The target is a DUF1642 domain-containing protein, of which the sequence used here may represent a single domain. The site combines a helix near its N terminus with a later stretch of loops and helical turns, and presents both aliphatic and polar side chains. The binder is a 119-residue nanobody. All structures and changes in binding described here come from computation, not experiment.

Target sequence: MKNIEYEIAELELKKFFSLVDNDQMYYMPRCVVDKVWHEKLENEEEYKEFCRKYSEAYIQHKENKGEGILPWVPKYENKFGKLSPAWFTNEEGNVNTEIYDKYIKEGDIRVEWDCAPISTTD

Starting nanobody: QVQLVESGGGLVQAGGSLRLSCAASGITFDYVIMGWYRQAPGKERELVAGIFGANPWIYYADSVKGRFTISRDNAKNTVYLQMNSLKPEDTAVYYCAAYDLLPPSPNYWGQGTQVTVSS

Predicted complex (target, then binder):
Amino acid sequence: MKNIEYEIAELELKKFFSLVDNDQMYYMPRCVVDKVWHEKLENEEEYKEFCRKYSEAYIQHKENKGEGILPWVPKYENKFGKLSPAWFTNEEGNVNTEIYDKYIKEGDIRVEWDCAPISTTD
Amino acid sequence: QVQLVESGGGLVQAGGSLRLSCAASGITFDYVIMGWYRQAPGKERELVAGIFGANPWIYYADSVKGRFTISRDNAKNTVYLQMNSLKPEDTAVYYCAAYDLLPPSPNYWGQGTQVTVSS
């Protein structure tokens, strides 16, 4: 049985995939949501089905390293409300309290990322 | 020692209401995700609703949106699930769960409370 951390991270990954388009960069921060993404990539057939259910196109996983403000967060917030704590929780399951509390109070989110999706269109 | 104790389950007619409670001891709610899961006979356990901190993050499964409301009382260390407009499909054992986002990030589960909705 999946634990509640995994369940929340998987739900967030579904929301994230539903937002991805070609109009902006959807940088994926280092967090438990990215961990679940990597785990889903391990089985290509299940990953294809996941993409078919939750995004407009197949989502390729690309290295893209950087840091800064996530430009897609306003789009996420307009559709879903505030980001889940999963976006601020590392792969060991520990939340970065300073970044999360600042986000809740001030709206800013400054993070590091290693990955971004590429939507394949034909 | 962390304990989660559910209460408020029972038998109710379709269209009725129940309020589940989950009393937590041995844990503080500052960075804890509290959630309600349910498991019907022969089905996998599913996350129904979740709440984090004093605000602002709340989650509902699509099947219960608009009918169920999760809330918390920090003074009592208690999380509630108000279930309205109940349907026979809501029949399940309901489990309270907690995930502490501070190290070592443990998960906790209650023993469950039965909810039965008759038509």

Residues are numbered sequentially along each chain, not by an antibody scheme. Each design makes one replacement in the template, the best nanobody so far, and is compared with it.

## Design 1: Ile33 to Ala

Replacing Ile33 with Ala in CDR1 is predicted to destabilize the complex. The isoleucine rests against Ile4 and Ile8 of the target's N-terminal helix, whereas the variant cannot be placed with confidence. A methyl group is probably too short to fill this hydrophobic junction, and Ile33 stays.

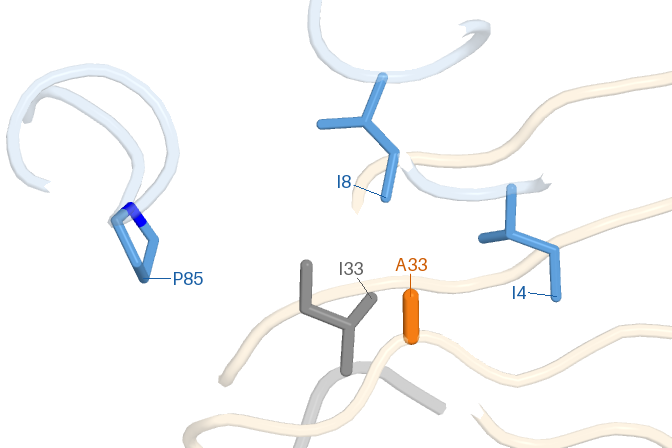
Ile33 to Ala beside target Ile4, Ile8 and Pro85, with the old side chain gray, the new one orange and target residues blue. Each close-up shows one of several predicted models, with close polar atoms joined by dashes; the text follows the consensus of the predictions, so the two can differ.

## Design 2: Tyr31 to Asn

Computed binding goes down when Tyr31 in CDR1 becomes Asn. The tyrosine lies against target Val95, Thr97 and Asp101 and hydrogen bonds to the aspartate. No reliable pose emerges for the variant. Asparagine can also donate a hydrogen bond, but it likely lacks the reach and surface of the ring.

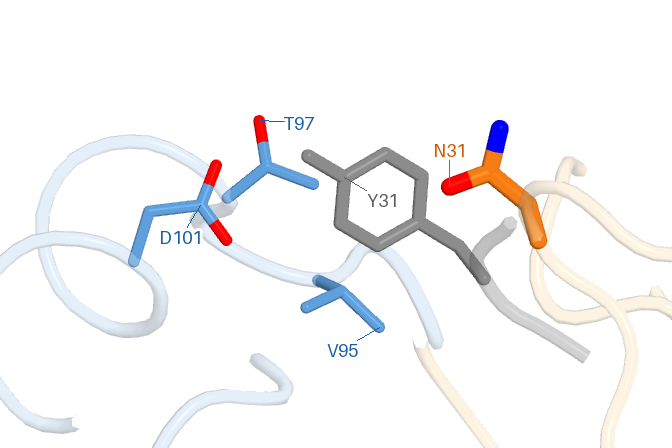
Tyr31 to Asn, shown with target Val95, Thr97 and Asp101.

## Design 3: Phe52 to Pro

The replacement of Phe52 by Pro in CDR2 is computed to be unfavorable. The phenyl ring contacts target Pro85 and Tyr100, both natural partners for an aromatic group. Proline removes that ring and restricts the backbone. Either could matter, as the variant's position on the target is uncertain.

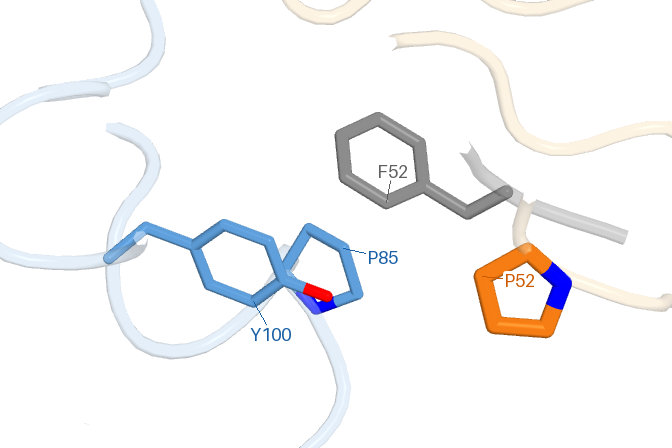
Phe52 to Pro, shown with target Pro85 and Tyr100.

## Design 4: Phe52 to Tyr

Phe52 to Tyr comes out behind in the prediction. The only addition to the ring that meets target Pro85 and Tyr100 is a hydroxyl, yet the model settles on no dependable arrangement. The site may offer neither room nor a partner for a polar tip. The template is still the starting nanobody.

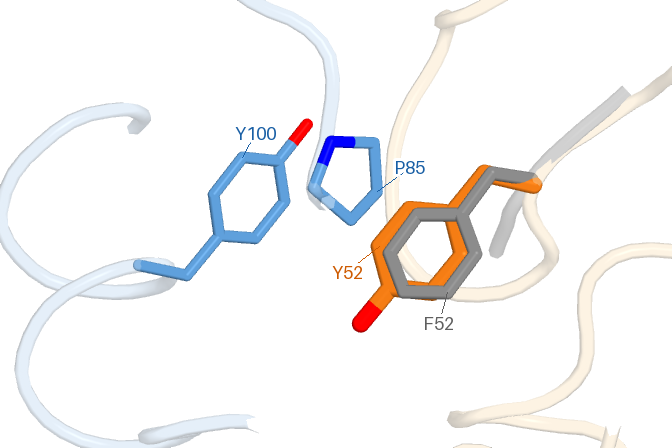
Phe52 to Tyr next to target Pro85 and Tyr100.

## Design 5: Tyr99 to Leu

With Tyr99 to Leu in CDR3, predicted affinity rises. The tyrosine touches target Ile4 and Glu5 and hydrogen bonds to Glu5 and the Gly93 backbone. Leucine keeps the packing but gives up these bonds, and framework Trp109 loses contact with target Met1.

These losses do not explain the gain. One possibility is that a compact aliphatic group fits better beside Ile4, while the hydrogen bonds barely repay the cost of shedding water. Leu99 enters the template.

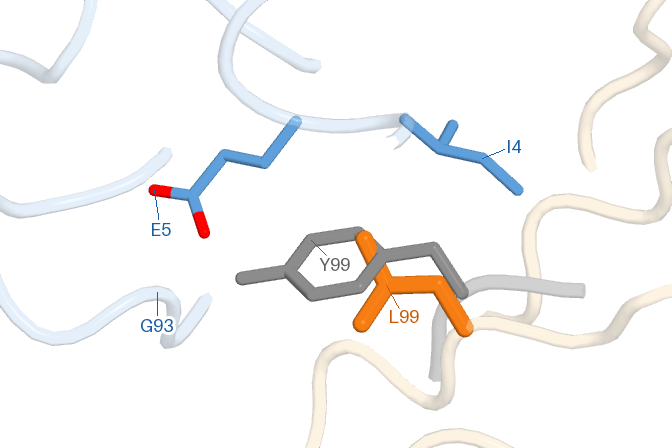
Tyr99 to Leu, shown with target Ile4, Glu5 and Gly93.

## Design 6: Asn107 to Gln

Asn107 to Gln in CDR3 is predicted to stabilize the complex. The asparagine has no persistent contact, while glutamine meets target Asn3 and Ile4 and hydrogen bonds to the Ile4 backbone. The extra methylene plausibly brings the amide within reach of the helix's first turn, where backbone NH groups lack helical partners.

Nearby, nanobody Tyr37 trades its hydrogen bond to the Ile4 backbone for a bond and packing with target Glu7. Nanobody Ala97 gains contact with Ile4, Ile33 loses it, and Leu47 leaves Glu7. Gln107 is carried forward with Leu99.

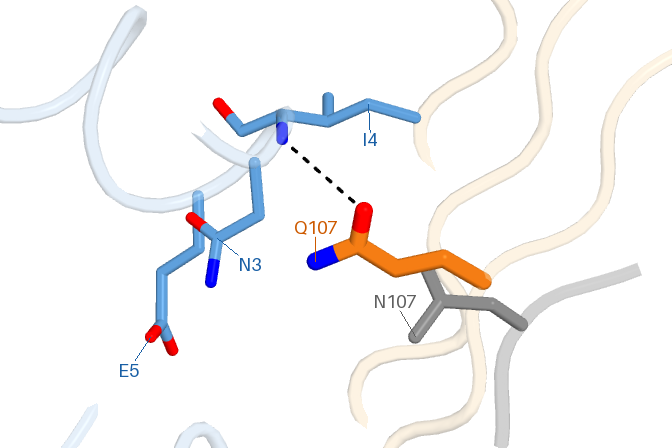
Asn107 to Gln beside target Asn3, Ile4 and Glu5.

## Design 7: Phe52 to Trp

Predicted affinity falls sharply with Phe52 to Trp in CDR2. Phenylalanine still sits against target Pro85 and Tyr100 in the template, but the variant yields no trustworthy pose. Together with the proline and tyrosine results, this suggests a site closely matched to a plain phenyl ring.

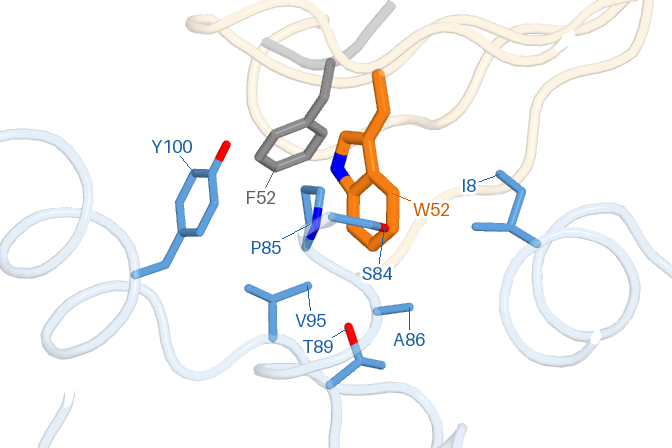
Phe52 to Trp among target Ile8, Ser84, Pro85, Ala86, Thr89, Val95 and Tyr100.

## Design 8: Asn55 to Leu

Asn55 to Leu in CDR2 is computed to be strongly unfavorable. Both side chains touch target Tyr100 and Ile104, and the only contact lost is between framework Trp109 and target Ile4. This hardly accounts for so large an effect. Asparagine often supports tight turns, so it may be shaping the loop in a way leucine cannot.

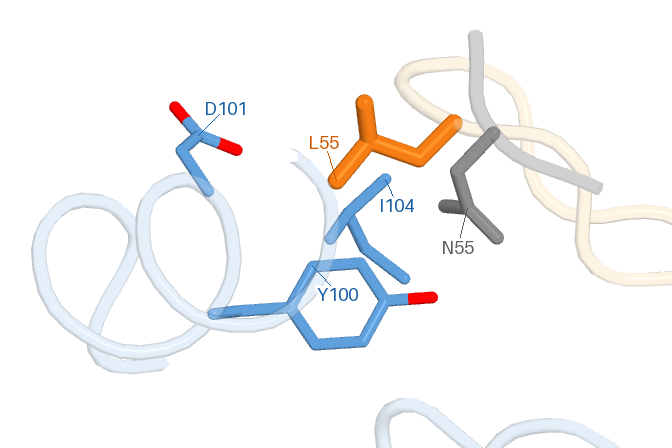
Asn55 to Leu, shown with target Tyr100, Asp101 and Ile104.

## Design 9: Leu101 to Phe

Changing nanobody Leu101 to Phe in CDR3 puts the design far behind in the prediction. Phenylalanine preserves the leucine's contacts with target Pro85 and Val95, including a backbone-to-backbone hydrogen bond with Val95, and also reaches Thr89. Framework Arg45 loses target Met1. The contacts give no clear cause, though the larger, rigid ring may crowd a space suited to leucine.

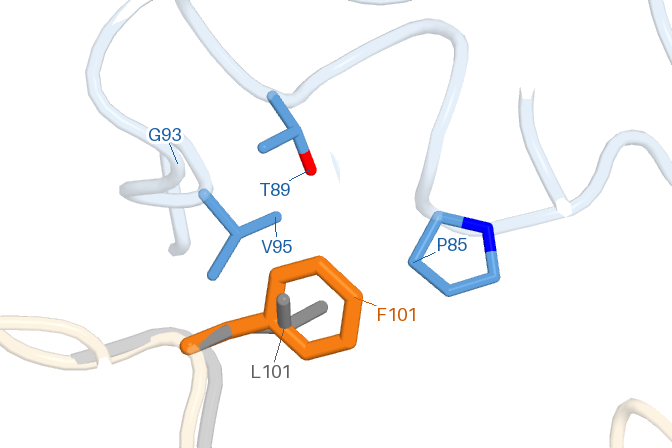
Leu101 to Phe beside target Pro85, Thr89, Gly93 and Val95.

## Design 10: Tyr31 to Asp

Tyr31 to Asp in CDR1 is predicted to destabilize the complex greatly, and the variant's binding mode is unresolved. The ring that covers target Val95 and Thr97 is gone, as is the hydroxyl that can donate to target Asp101. Repulsion between the two aspartates may add to the penalty.

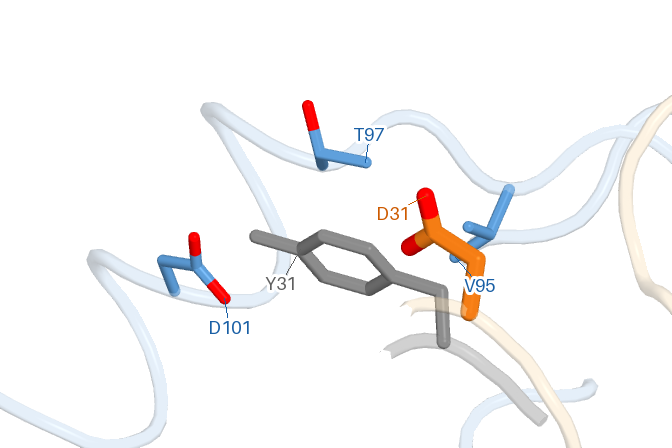
Tyr31 to Asp, laid onto the template's pose, with target Val95, Thr97 and Asp101.

## Design 11: Trp57 to Phe

Computed binding goes down steeply when Trp57 in CDR2 becomes Phe. Tryptophan spans target Ser84 and Pro85, but phenylalanine retains only Ser84. Nanobody Ile33 also leaves Pro85, and Tyr37 exchanges its Glu7 contacts for a hydrogen bond to the target's Ile4 backbone, while Ile33 and Leu47 gain contact with Ile4. The broad indole seems necessary to cover the proline and keep the nanobody seated.

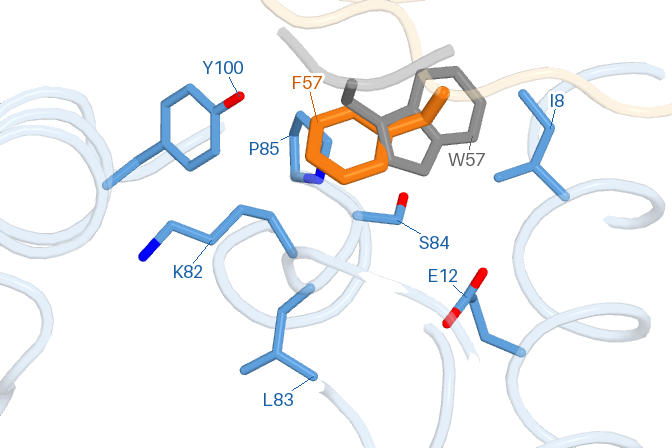
Trp57 to Phe among target Ile8, Glu12, Lys82, Leu83, Ser84, Pro85 and Tyr100.

## Design 12: Tyr31 to Asn

Tyr31 to Asn, now made alongside Leu99 and Gln107, comes out well behind in the prediction. Again no credible pose is found. The CDR3 replacements apparently cannot compensate for losing the tyrosine's hold on target Val95, Thr97 and Asp101.

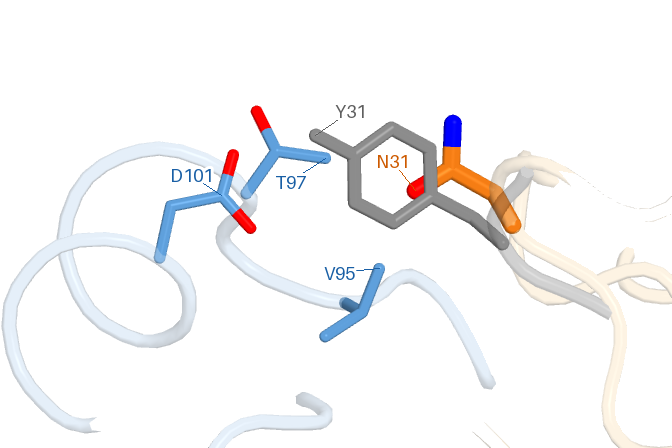
Tyr31 to Asn, overlaid on the template's pose, with target Val95, Thr97 and Asp101.

## Design 13: Tyr31 to Gln

For Tyr31 to Gln, the fall in predicted affinity is large, and the variant's placement is doubtful. Glutamine is neutral and longer than asparagine, but has no flat ring to lay against target Val95 and Thr97 while bonding to Asp101. The missing ring is common to every replacement here and is the likeliest cause, so Tyr31 remains.

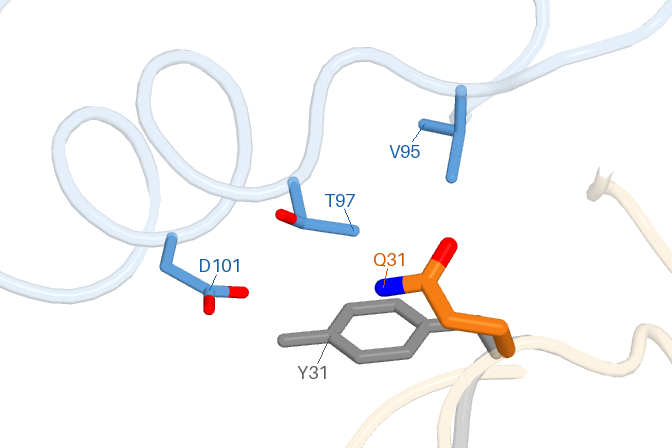
Tyr31 to Gln, superimposed on the template's pose, with target Val95, Thr97 and Asp101.

## Design 14: Pro104 to Asn

Computed binding goes up when nanobody Pro104 in CDR3 becomes Asn. The proline has no lasting contact. Asparagine lies against target Glu92 and Gly93, hydrogen bonds to the Gly93 backbone, and uses its own backbone to bond with Asn94. Removing proline frees a backbone NH and adds a side-chain amide, which probably suits this polar loop.

Elsewhere, nanobody Ile33 and Leu47 gain contact with target Ile4 as Ala97 loses it, and Ile33 and Leu101 part from target Pro85. Asn104 joins the template.

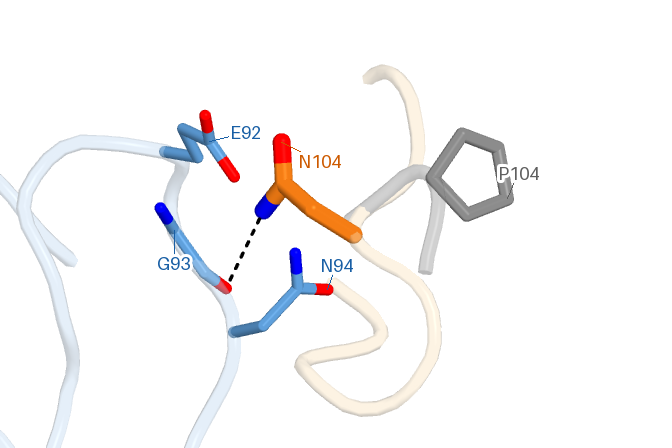
Pro104 to Asn beside target Glu92, Gly93 and Asn94.

## Design 15: Phe52 to Trp

On the template containing Asn104, Phe52 to Trp is computed to be highly unfavorable. This time a pose is obtained: the indole keeps target Pro85, loses Tyr100 and adds Ile8, Ala86 and Val95. Meanwhile, nanobody Tyr31 loses its hydrogen bond to target Asp101, Leu101 loses its backbone bond to Val95, and Asn55 leaves target Ile104. The bulkier ring appears to gain contacts by displacing its neighbors, and Phe52 is retained.

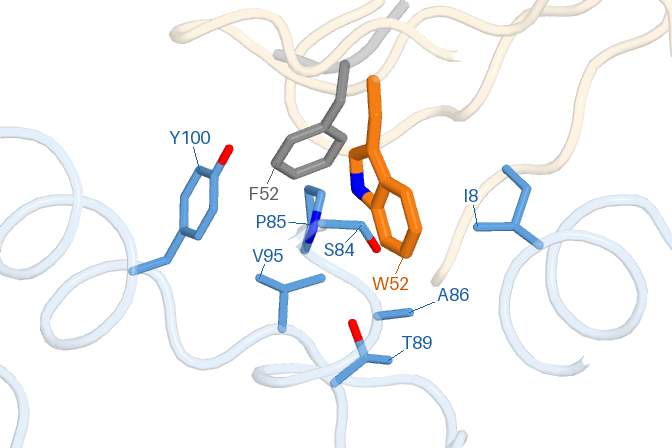
Phe52 to Trp, shown with target Ile8, Ser84, Pro85, Ala86, Thr89, Val95 and Tyr100.

## The resulting nanobody and its site

The best overall is design 14, which combines Tyr99 to Leu, Asn107 to Gln and Pro104 to Asn. It comes out far ahead of the starting nanobody in the prediction, although its modelled interface is only moderately confident.

Final nanobody: QVQLVESGGGLVQAGGSLRLSCAASGITFDYVIMGWYRQAPGKERELVAGIFGANPWIYYADSVKGRFTISRDNAKNTVYLQMNSLKPEDTAVYYCAALDLLPNSPQYWGQGTQVTVSS

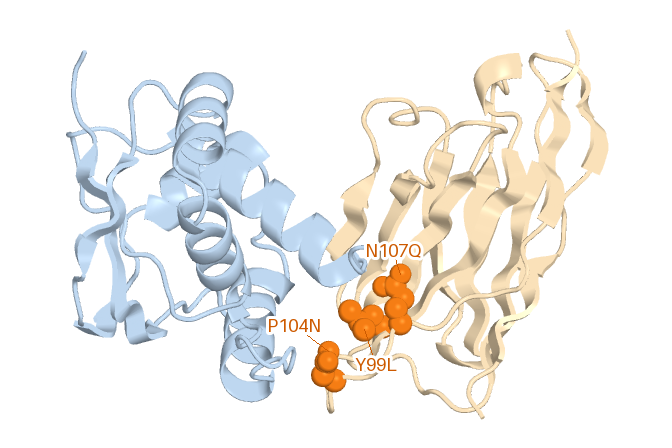
The final complex, with the target pale blue, the nanobody pale orange and side chains that differ from the start as orange spheres.

The predictions favor a closely fitted hydrophobic center. Nanobody Ile33 and Leu99 supply aliphatic packing against the target's N-terminal helix around Ile4, with framework Tyr37 and Leu47 alongside. Each tested aromatic position prefers its original ring: Tyr31 to cover target Val95 and Thr97 and bond with Asp101, Phe52 against Pro85 and Tyr100, and Trp57 across Ser84 and Pro85. Nanobody Leu101 suits target Val95, and Asn55 is preferred to leucine beside target Ile104.

At the margins, the predictions favor neutral amides that reach exposed target backbone, with nanobody Gln107 at Ile4 and Asn104 at Gly93. They disfavor shrinking positions 33 or 57, putting an amide or acid at 31, changing the phenyl ring at 52, or enlarging 101, even where a bigger side chain touches more of the target.